Reading side-chain changes at a nanobody interface with a DUF1857 protein

The target was a DUF1857-domain-containing protein from Lecanoromycetidae, possibly a single domain of it: MVVLYQSQTYPINPPNASPVLTLAEFWEVMQVKCRKPELFVAPISACEVLEETDKFMKRTVTFREGMGPPGGKVVEDMDIRAPWKVDFRNLDTGAFINNTISQGKDETDLYLTFYFEWPYPKIEEGSEEAKKTSDQLWEQARKTVQHTIDVAREMKGKGELKH

The starting binder was this nanobody: QVQLVESGGGLVQVGGSLRLSCVVSGSVPSLRLIGWYRQAPGKRREMVADIYDDGDTFYAGSVKGRFTISRDNAKKTSYLQMNNVKPEDTGVYYCRLLTVREYWGQGTQVTVSS

Predicted starting complex, target first:
């Protein structure tokens, strides 16, 4: 029984970023990701929003064959705190994911953090399997944060955002 | 106004081949994800193939190795090459475009006969 943790941060506007993303623009992208995660996460083939308020969303995410959990579907409860964070909870597995925008020294000095808690009831703490799984999850975390930011910048550059 | 128009459907013999086309017209900022879906009578619409703007492709297990999705961004067109077709491939085939919005075509009928 182990829970594996990752917390990965990247700057939203690194030096020479073009175009520069504002908080409002990046938050808009995060809301697209909540409803249409297949635009950001290639293993996901579909998403259905089951329930939604300004602070809460419940969704079903469908995974491509061989790329997701057994059964190919995940239901997530999401807490939304505009324009700063979204929490994702899988009540069946106990998995928890957080996406947070933070601000540094000025309005465009913005950072995106993804934080993960992955329970693995059949993996022993300290095992080779735990280490291998953790290494893979860290690589995935790094890639998904970078990719989310890349997609956001492309969306702005192509005029897809309302802001 | 954005429209997706499928073409190339029709009657094809078991083991034969057919090529479907989906043309995107109108002003869209991007063609991020184009997909092909199908619906047989009395069944849910199911994913057949997806292609992303970077060229990555994904297929349903039932068509893998037989169907090929491709895209021509200059023509705003996606193609679904259907080879070695089977009776279970019969259905209405729909094109899907997913950007910050979702667009569907009206569908084109494919009928596989013995």
């Amino acid at each position: 029984m182990v829970v594996l943790y990752q917390s990965q941060t990247y700057p939203i506007n690194p030096p020479n970023a073009s175009p520069v993303l504002t908080l409002a623009e990046f938050w808009e992208v995060m809301q697209v990701k909540c409803r249409k995660p297949e635009l950001f996460v290639a293993p996901i083939s579909a998403c259905e929003v089951l329930e939604e308020t300004d602070k809460f969303m419940k969704r079903t995410v469908t995974f491509r064959e061989g790329m997701g959990p057994p059964g190919g579907k995940v239901v997530e409860d999401m807490d939304i705190r505009a324009p700063w964070k979204v929490d994702f909870r899988n009540l069946d597995t106990g998995a928890f994911i957080n996406n947070t925008i933070s601000q540094g020294k000025d309005e465009t000095d913005l950072y995106l953090t993804f934080y993960f808690e992955w329970p693995y009831p059949k993996i022993e703490e300290g095992s080779e399997e735990a280490k291998k799984t953790s290494d893979q999850l860290w690589e995935q975390a790094r890639k998904t944060v970078q990719h989310t930011i890349d997609v956001a910048r492309e969306m702005k550059g192509k005029g897809e955002l309302k802001h | 106004q954005v429209q997706l128009v499928e073409s190339g459907g029709g009657l094809v013999q078991v083991g034969g081949s057919l090529r479907l086309s989906c043309v995107v017209s109108g002003s869209v900022p991007s063609l991020r994800l184009i997909g092909w879906y199908r619906q047989a009578p009395g069944k849910r619409r199911e994913m057949v193939a997806d292609i992303y703007d970077d060229g990555d492709t994904f297929y349903a297990g039932s068509v893998k190795g037989r169907f090929t999705i491709s895209r021509d961004n200059a023509k705003k067109t996606s193609y679904l090459q259907m080879n070695n077709v089977k009776p279970e491939d019969t259905g209405v085939y729909y094109c899907r475009l997913l950007t910050v919005r979702e667009y569907w075509g009206q569908g084109t009928q494919v009928t596989v006969s013995s």

The target site combined helical residues (Val32, Glu38, Leu39, Val151, Glu154, Met155, Lys158), strand residues (Ser45, Ala46) and loops bearing Lys36, Ala42, Arg64, Glu65, Met67 and Glu160. Numbering is sequential along each chain, without an antibody scheme. All structures and outcomes were computed rather than measured, with each prediction judged at its interface. Every candidate was made from, and compared with, the best design up to then, called the parent.

The first candidate changed Pro29→Tyr in the binder's CDR1, and the modelled interface deteriorated sharply. Proline had packed against target Glu160, whereas the tyrosine version had no reliable pose. The aromatic ring may have been too bulky for this spot.

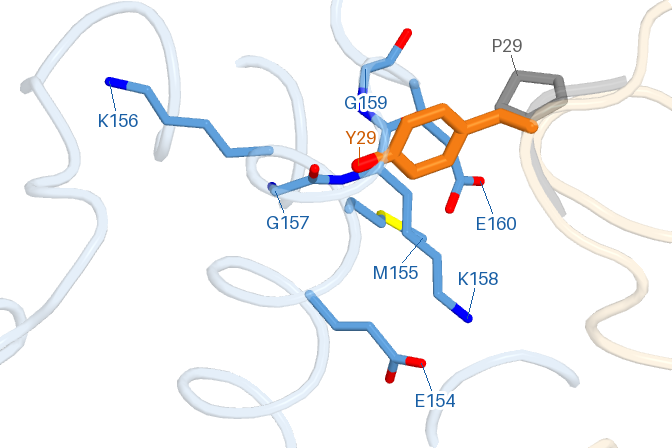
Pro29→Tyr laid onto the parent's pose near target Glu154 through Glu160, with the old side chain gray, the new one orange and target residues blue. In every panel, a dashed line is a polar contact in that particular model; the description keeps to bonds found in a majority of the models.

With Asp56→Glu in CDR2, the modelled interface improved. Aspartate had made no consistent target contact, and glutamate, one methylene longer with the same charge, only grazed target Ala42. So faint a contact hardly explained the gain. This candidate became the parent.

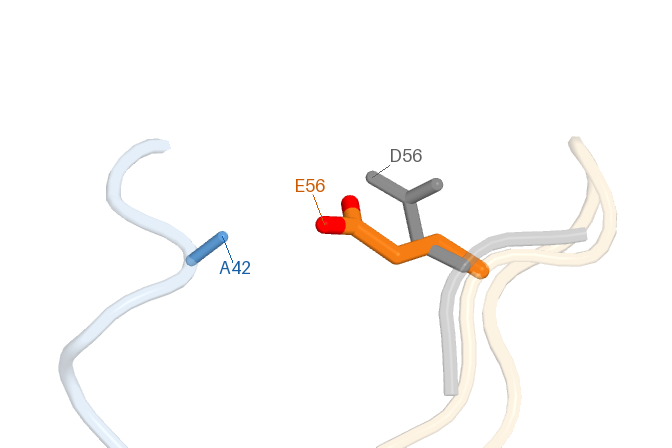
Asp56→Glu beside target Ala42.

Arg96→Trp in CDR3 made the modelled interface deteriorate severely. Arginine had formed a salt bridge with target Glu38, and with tryptophan no dependable pose emerged. Replacing a flexible cation with a rigid, neutral ring probably suited this acidic neighbour poorly.

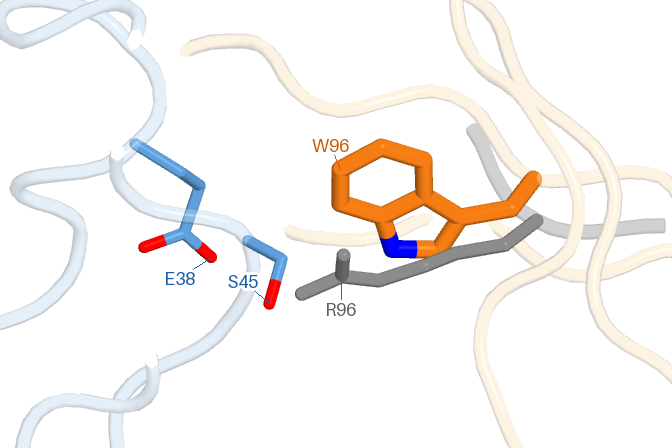
Arg96→Trp with target Glu38 and Ser45.

Asp54→Lys in CDR2 improved the modelled interface. The aspartate had lacked a stable partner, while lysine formed a salt bridge with target Glu154. Its greater reach and opposite charge plausibly turned an idle position into a useful one, and the change was kept.

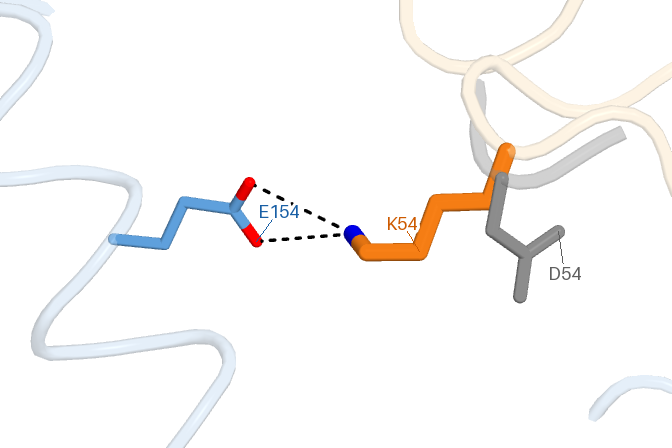
Asp54→Lys with target Glu154.

The next candidate paired Leu98→Arg with Thr99→Asn in CDR3, and the modelled interface improved. Leucine had rested on target Lys36, Glu38 and Leu39. Arginine packed against Glu38, formed a salt bridge with it and hydrogen-bonded to the backbone of target Ser45, despite lying near the positive target Arg64. Position 99 only brushed target Lys36, Leu39 and Glu160, before and after.

Elsewhere, binder Leu33 gained packing on target Leu39, binder Tyr52 on target Ala42, and binder Val100 made a backbone hydrogen bond to target Glu160. Binder Arg32 stopped packing on target Glu154 and Glu160, and binder Arg96 lost its bridge to Glu38. Arg98 seemed to have taken over that pairing, but neither change was tested alone. Both were carried forward.

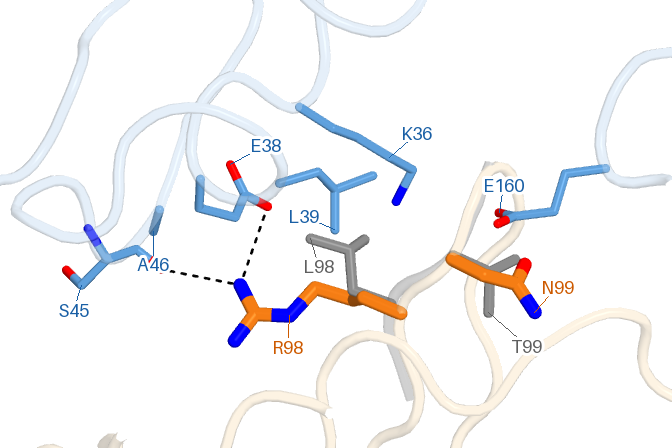
Leu98→Arg and Thr99→Asn among target Lys36, Glu38, Leu39, Ser45, Ala46 and Glu160.

After Leu33→Tyr in CDR1, the modelled interface deteriorated badly. Leucine had made a hydrophobic contact with target Leu39, and the tyrosine candidate could not be placed with confidence. A longer, flatter side chain ending in a hydroxyl may not have fitted the same space.

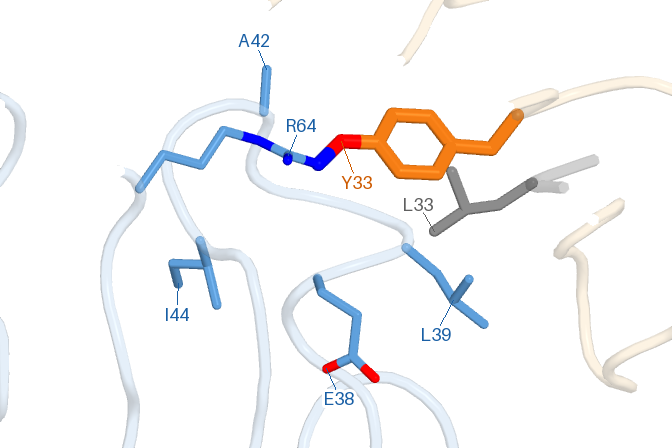
Leu33→Tyr near target Glu38, Leu39, Ala42, Ile44 and Arg64.

Asp50→Val in CDR2 brought a large deterioration of the modelled interface. Aspartate had packed against target Arg64 and formed a salt bridge with it, while valine left the pose uncertain. A nonpolar side chain offered the arginine no countercharge, which may have mattered especially with binder Arg98 close by.

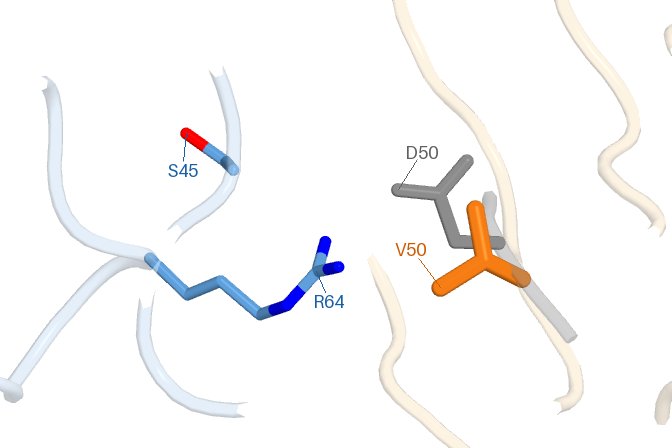
Asp50→Val with target Ser45 and Arg64.

Arg98→Leu together with Val100→Ile, both in CDR3, caused the modelled interface to deteriorate steeply. Leucine returned to packing on target Lys36, Glu38 and Leu39, without arginine's salt bridge to Glu38 or hydrogen bond to Ser45. Isoleucine still packed on target Val32 and Glu160, but lacked valine's contact with Met155 and backbone hydrogen bond to Glu160. Binder Leu33 also came off target Leu39, and binder Glu102 lost a salt bridge to target Lys36. The lost polar contacts were a plausible cause, though the blame could not be divided between the changes.

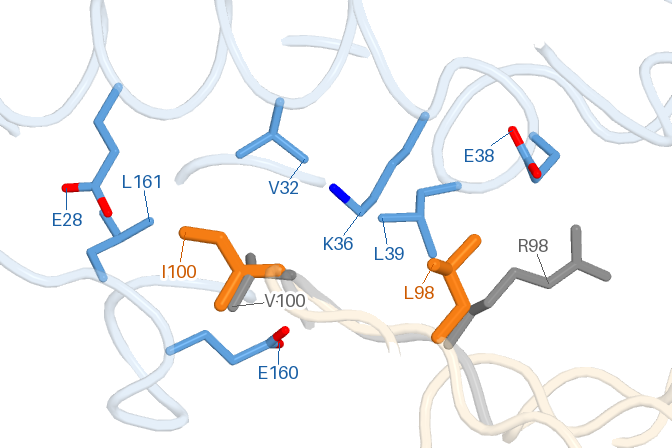
Arg98→Leu and Val100→Ile near target Val32, Lys36, Glu38, Leu39 and Glu160.

The modelled interface deteriorated greatly with Lys54→Asp in CDR2. The salt bridge to target Glu154 vanished, aspartate again found no regular partner, and binder Arg32 stopped packing on target Met155. Having been swapped in both directions, this position gave good grounds for inferring that a positive charge suited the neighbourhood of Glu154.

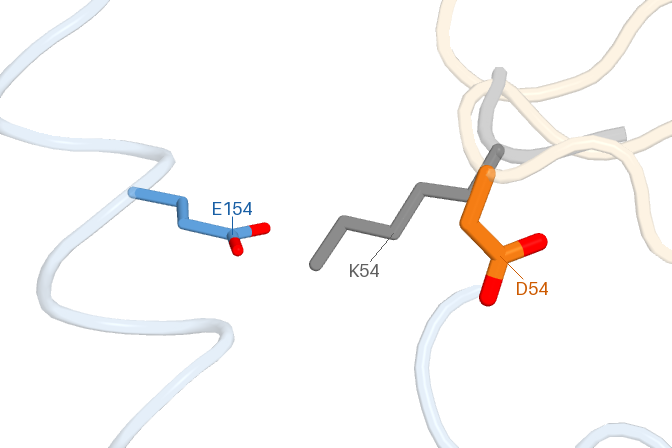
Lys54→Asp with target Glu154.

Pro29→Leu in CDR1 left the modelled interface essentially unchanged. Leucine packed on target Glu160 as proline had. Binder Arg32 and Val100 lost their packing on target Met155, and binder Glu102 its bridge to target Lys36, at no evident net cost. Proline was apparently not essential, so the earlier tyrosine result more likely reflected size or shape. The parent was retained.

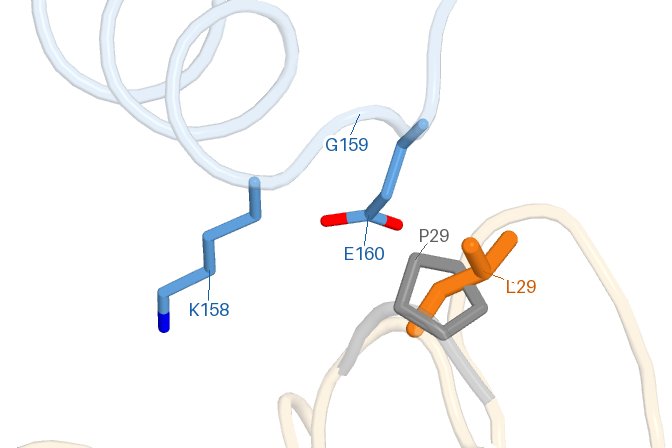
Pro29→Leu beside target Lys158, Gly159 and Glu160.

For Leu33→Glu in CDR1, the modelled interface deteriorated drastically. Where leucine had packed on target Leu39, glutamate gave no trustworthy pose. A carboxylate was probably a poor match for that hydrophobic side chain, particularly with the acidic target Glu38 next door.

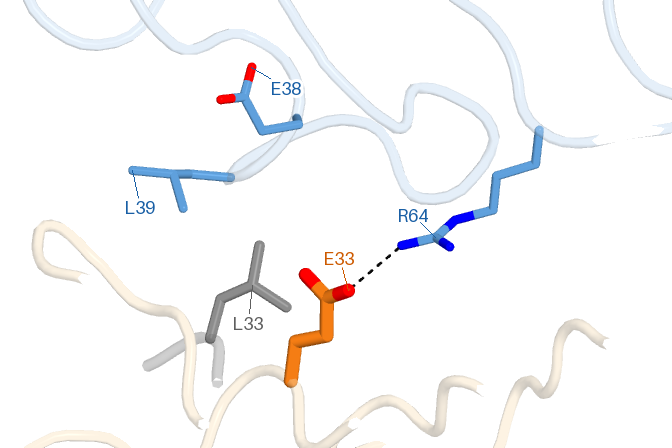
Leu33→Glu with target Glu38, Leu39 and Arg64.

Tyr52→Arg in CDR2 led to a major deterioration of the modelled interface. Tyrosine had packed on target Ala42 and hydrogen-bonded to both Arg64 and the Glu38 backbone. Arginine bonded to the backbone of Glu38 and Leu39, but gave up the packing and put a positive charge near Arg64. Binder Val100 also lost its backbone bond to target Glu160. Repulsion and the missing ring probably outweighed the new hydrogen bond.

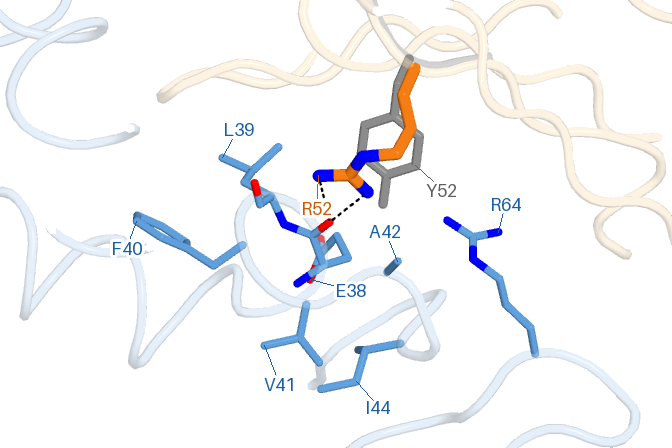
Tyr52→Arg with target Glu38, Leu39, Ala42 and Arg64.

With Tyr52→Thr at the same position, the modelled interface deteriorated, though less than with arginine. Threonine merely skimmed target Ala42 and made none of tyrosine's hydrogen bonds. Binder Ser30, Arg32 and Asp53 gained contacts with target Glu160, Val151 and His147, respectively, while binder Pro29, Arg32 and Arg98 lost packing on target Glu160, Met155 and Glu38. Threonine's hydroxyl presumably sat on too short a side chain, although it avoided the charge conflict.

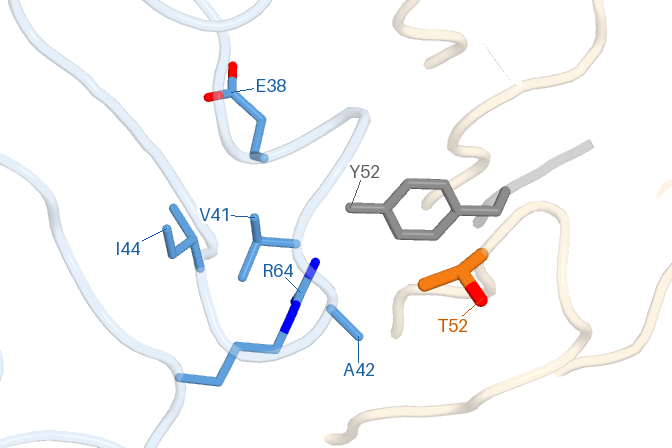
Tyr52→Thr near target Glu38, Ala42 and Arg64.

Arg32→Glu in CDR1 made the modelled interface deteriorate heavily. Arginine had packed on target Leu39 and Met155 and formed salt bridges with Glu154 and Glu160, despite the nearby positive Lys158. With glutamate the nanobody adopted a different pose, in which position 32 lay against target Phe56. Reversing the charge between acidic target residues likely made the original pose unfavorable.

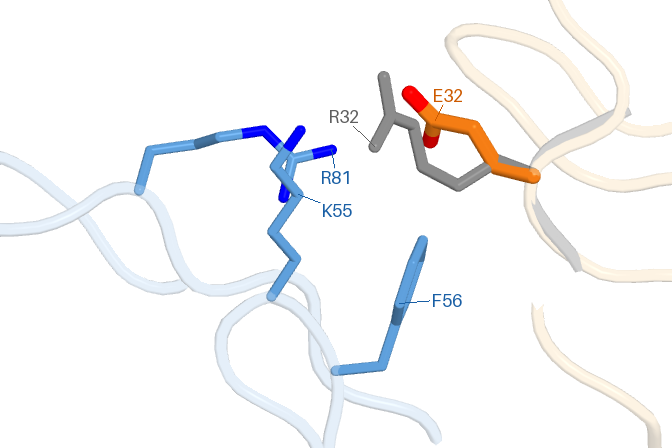
Arg32→Glu near target Lys55, Phe56 and Arg81, with the old binder laid onto the new pose.

When Pro29→Lys was combined with Ser30→Lys in CDR1, the modelled interface deteriorated. Both original residues had packed on target Glu160, and serine had hydrogen-bonded to it. Lys29 only just reached target Lys158, while Lys30 packed on target Glu154 and formed a salt bridge with it. Binder Arg32 lost its packing on target Leu39, and binder Val100 its backbone bond to Glu160. The pair seemed to trade away Glu160 contacts for a glutamate that already had partners, though their separate effects remained unknown.

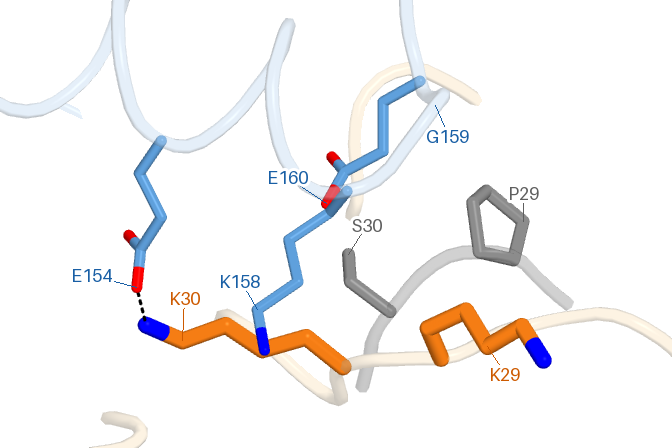
Pro29→Lys and Ser30→Lys with target Glu154, Lys158, Gly159 and Glu160.

Leu33→Ala in CDR1 produced a severe deterioration of the modelled interface. Leucine's packing on target Leu39 gave way to a prediction with no settled pose, perhaps because a methyl group was too small to fill the space. Taken with tyrosine and glutamate, this suggested a need for both hydrophobicity and the appropriate size.

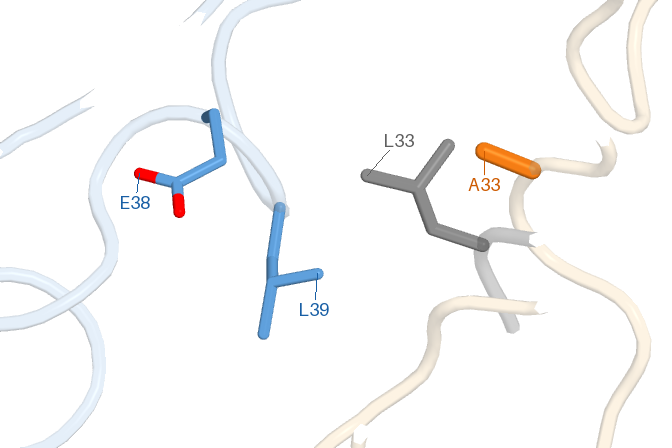
Leu33→Ala with target Glu38 and Leu39.

The best design overall carried Asp54→Lys, Asp56→Glu, Leu98→Arg and Thr99→Asn. Its modelled interface was confidently predicted and greatly improved over the start: QVQLVESGGGLVQVGGSLRLSCVVSGSVPSLRLIGWYRQAPGKRREMVADIYDKGETFYAGSVKGRFTISRDNAKKTSYLQMNNVKPEDTGVYYCRLRNVREYWGQGTQVTVSS

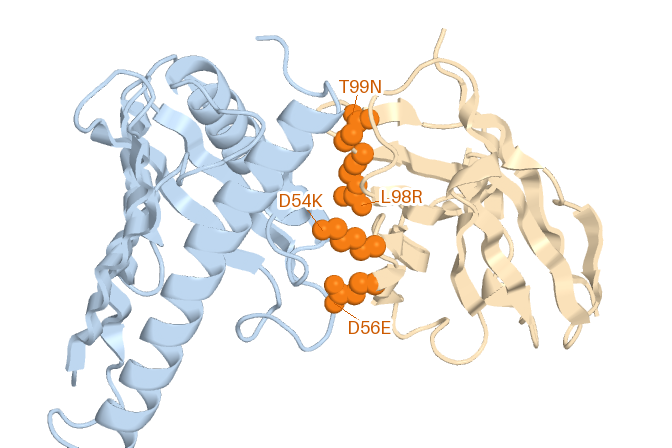
The final complex, with the target pale blue, the binder pale orange and side chains that differ from the start as orange spheres.

For this target, the predictions favored charges matched to particular partners: binder Arg32 for target Glu154 and Glu160, binder Lys54 for target Glu154, and binder Asp50 for target Arg64. They also favored an arginine facing target Glu38, first at binder position 96 and later at 98, although Arg98 was never tested alone. Among uncharged residues, they preferred a medium-sized aliphatic side chain at binder position 33 against target Leu39, and tyrosine at 52 for its packing and hydrogen-bonding reach. Position 29 accepted proline or leucine, and glutamate was preferred at 56 for unclear reasons.

Other contacts in the final model were not tested individually. Binder Ser30 met target Glu160, and binder Val100 met target Val32, Met155 and Glu160. Binder Phe58 lay on target Ala42, Arg64 and Met67, the binder Gly61 backbone bonded to target Glu65, and binder Asp53 and Glu102 paired with target Lys158 and Lys36, respectively.

The predictions argued against large aromatics at binder positions 29, 33 and 96, acids at 32, 33 and 54, a nonpolar residue at 50, and short side chains at 33 or 52. They also disfavored adding positive charge indiscriminately: arginine at 52 and paired lysines at 29 and 30 each made new contacts, but appeared to displace more useful ones.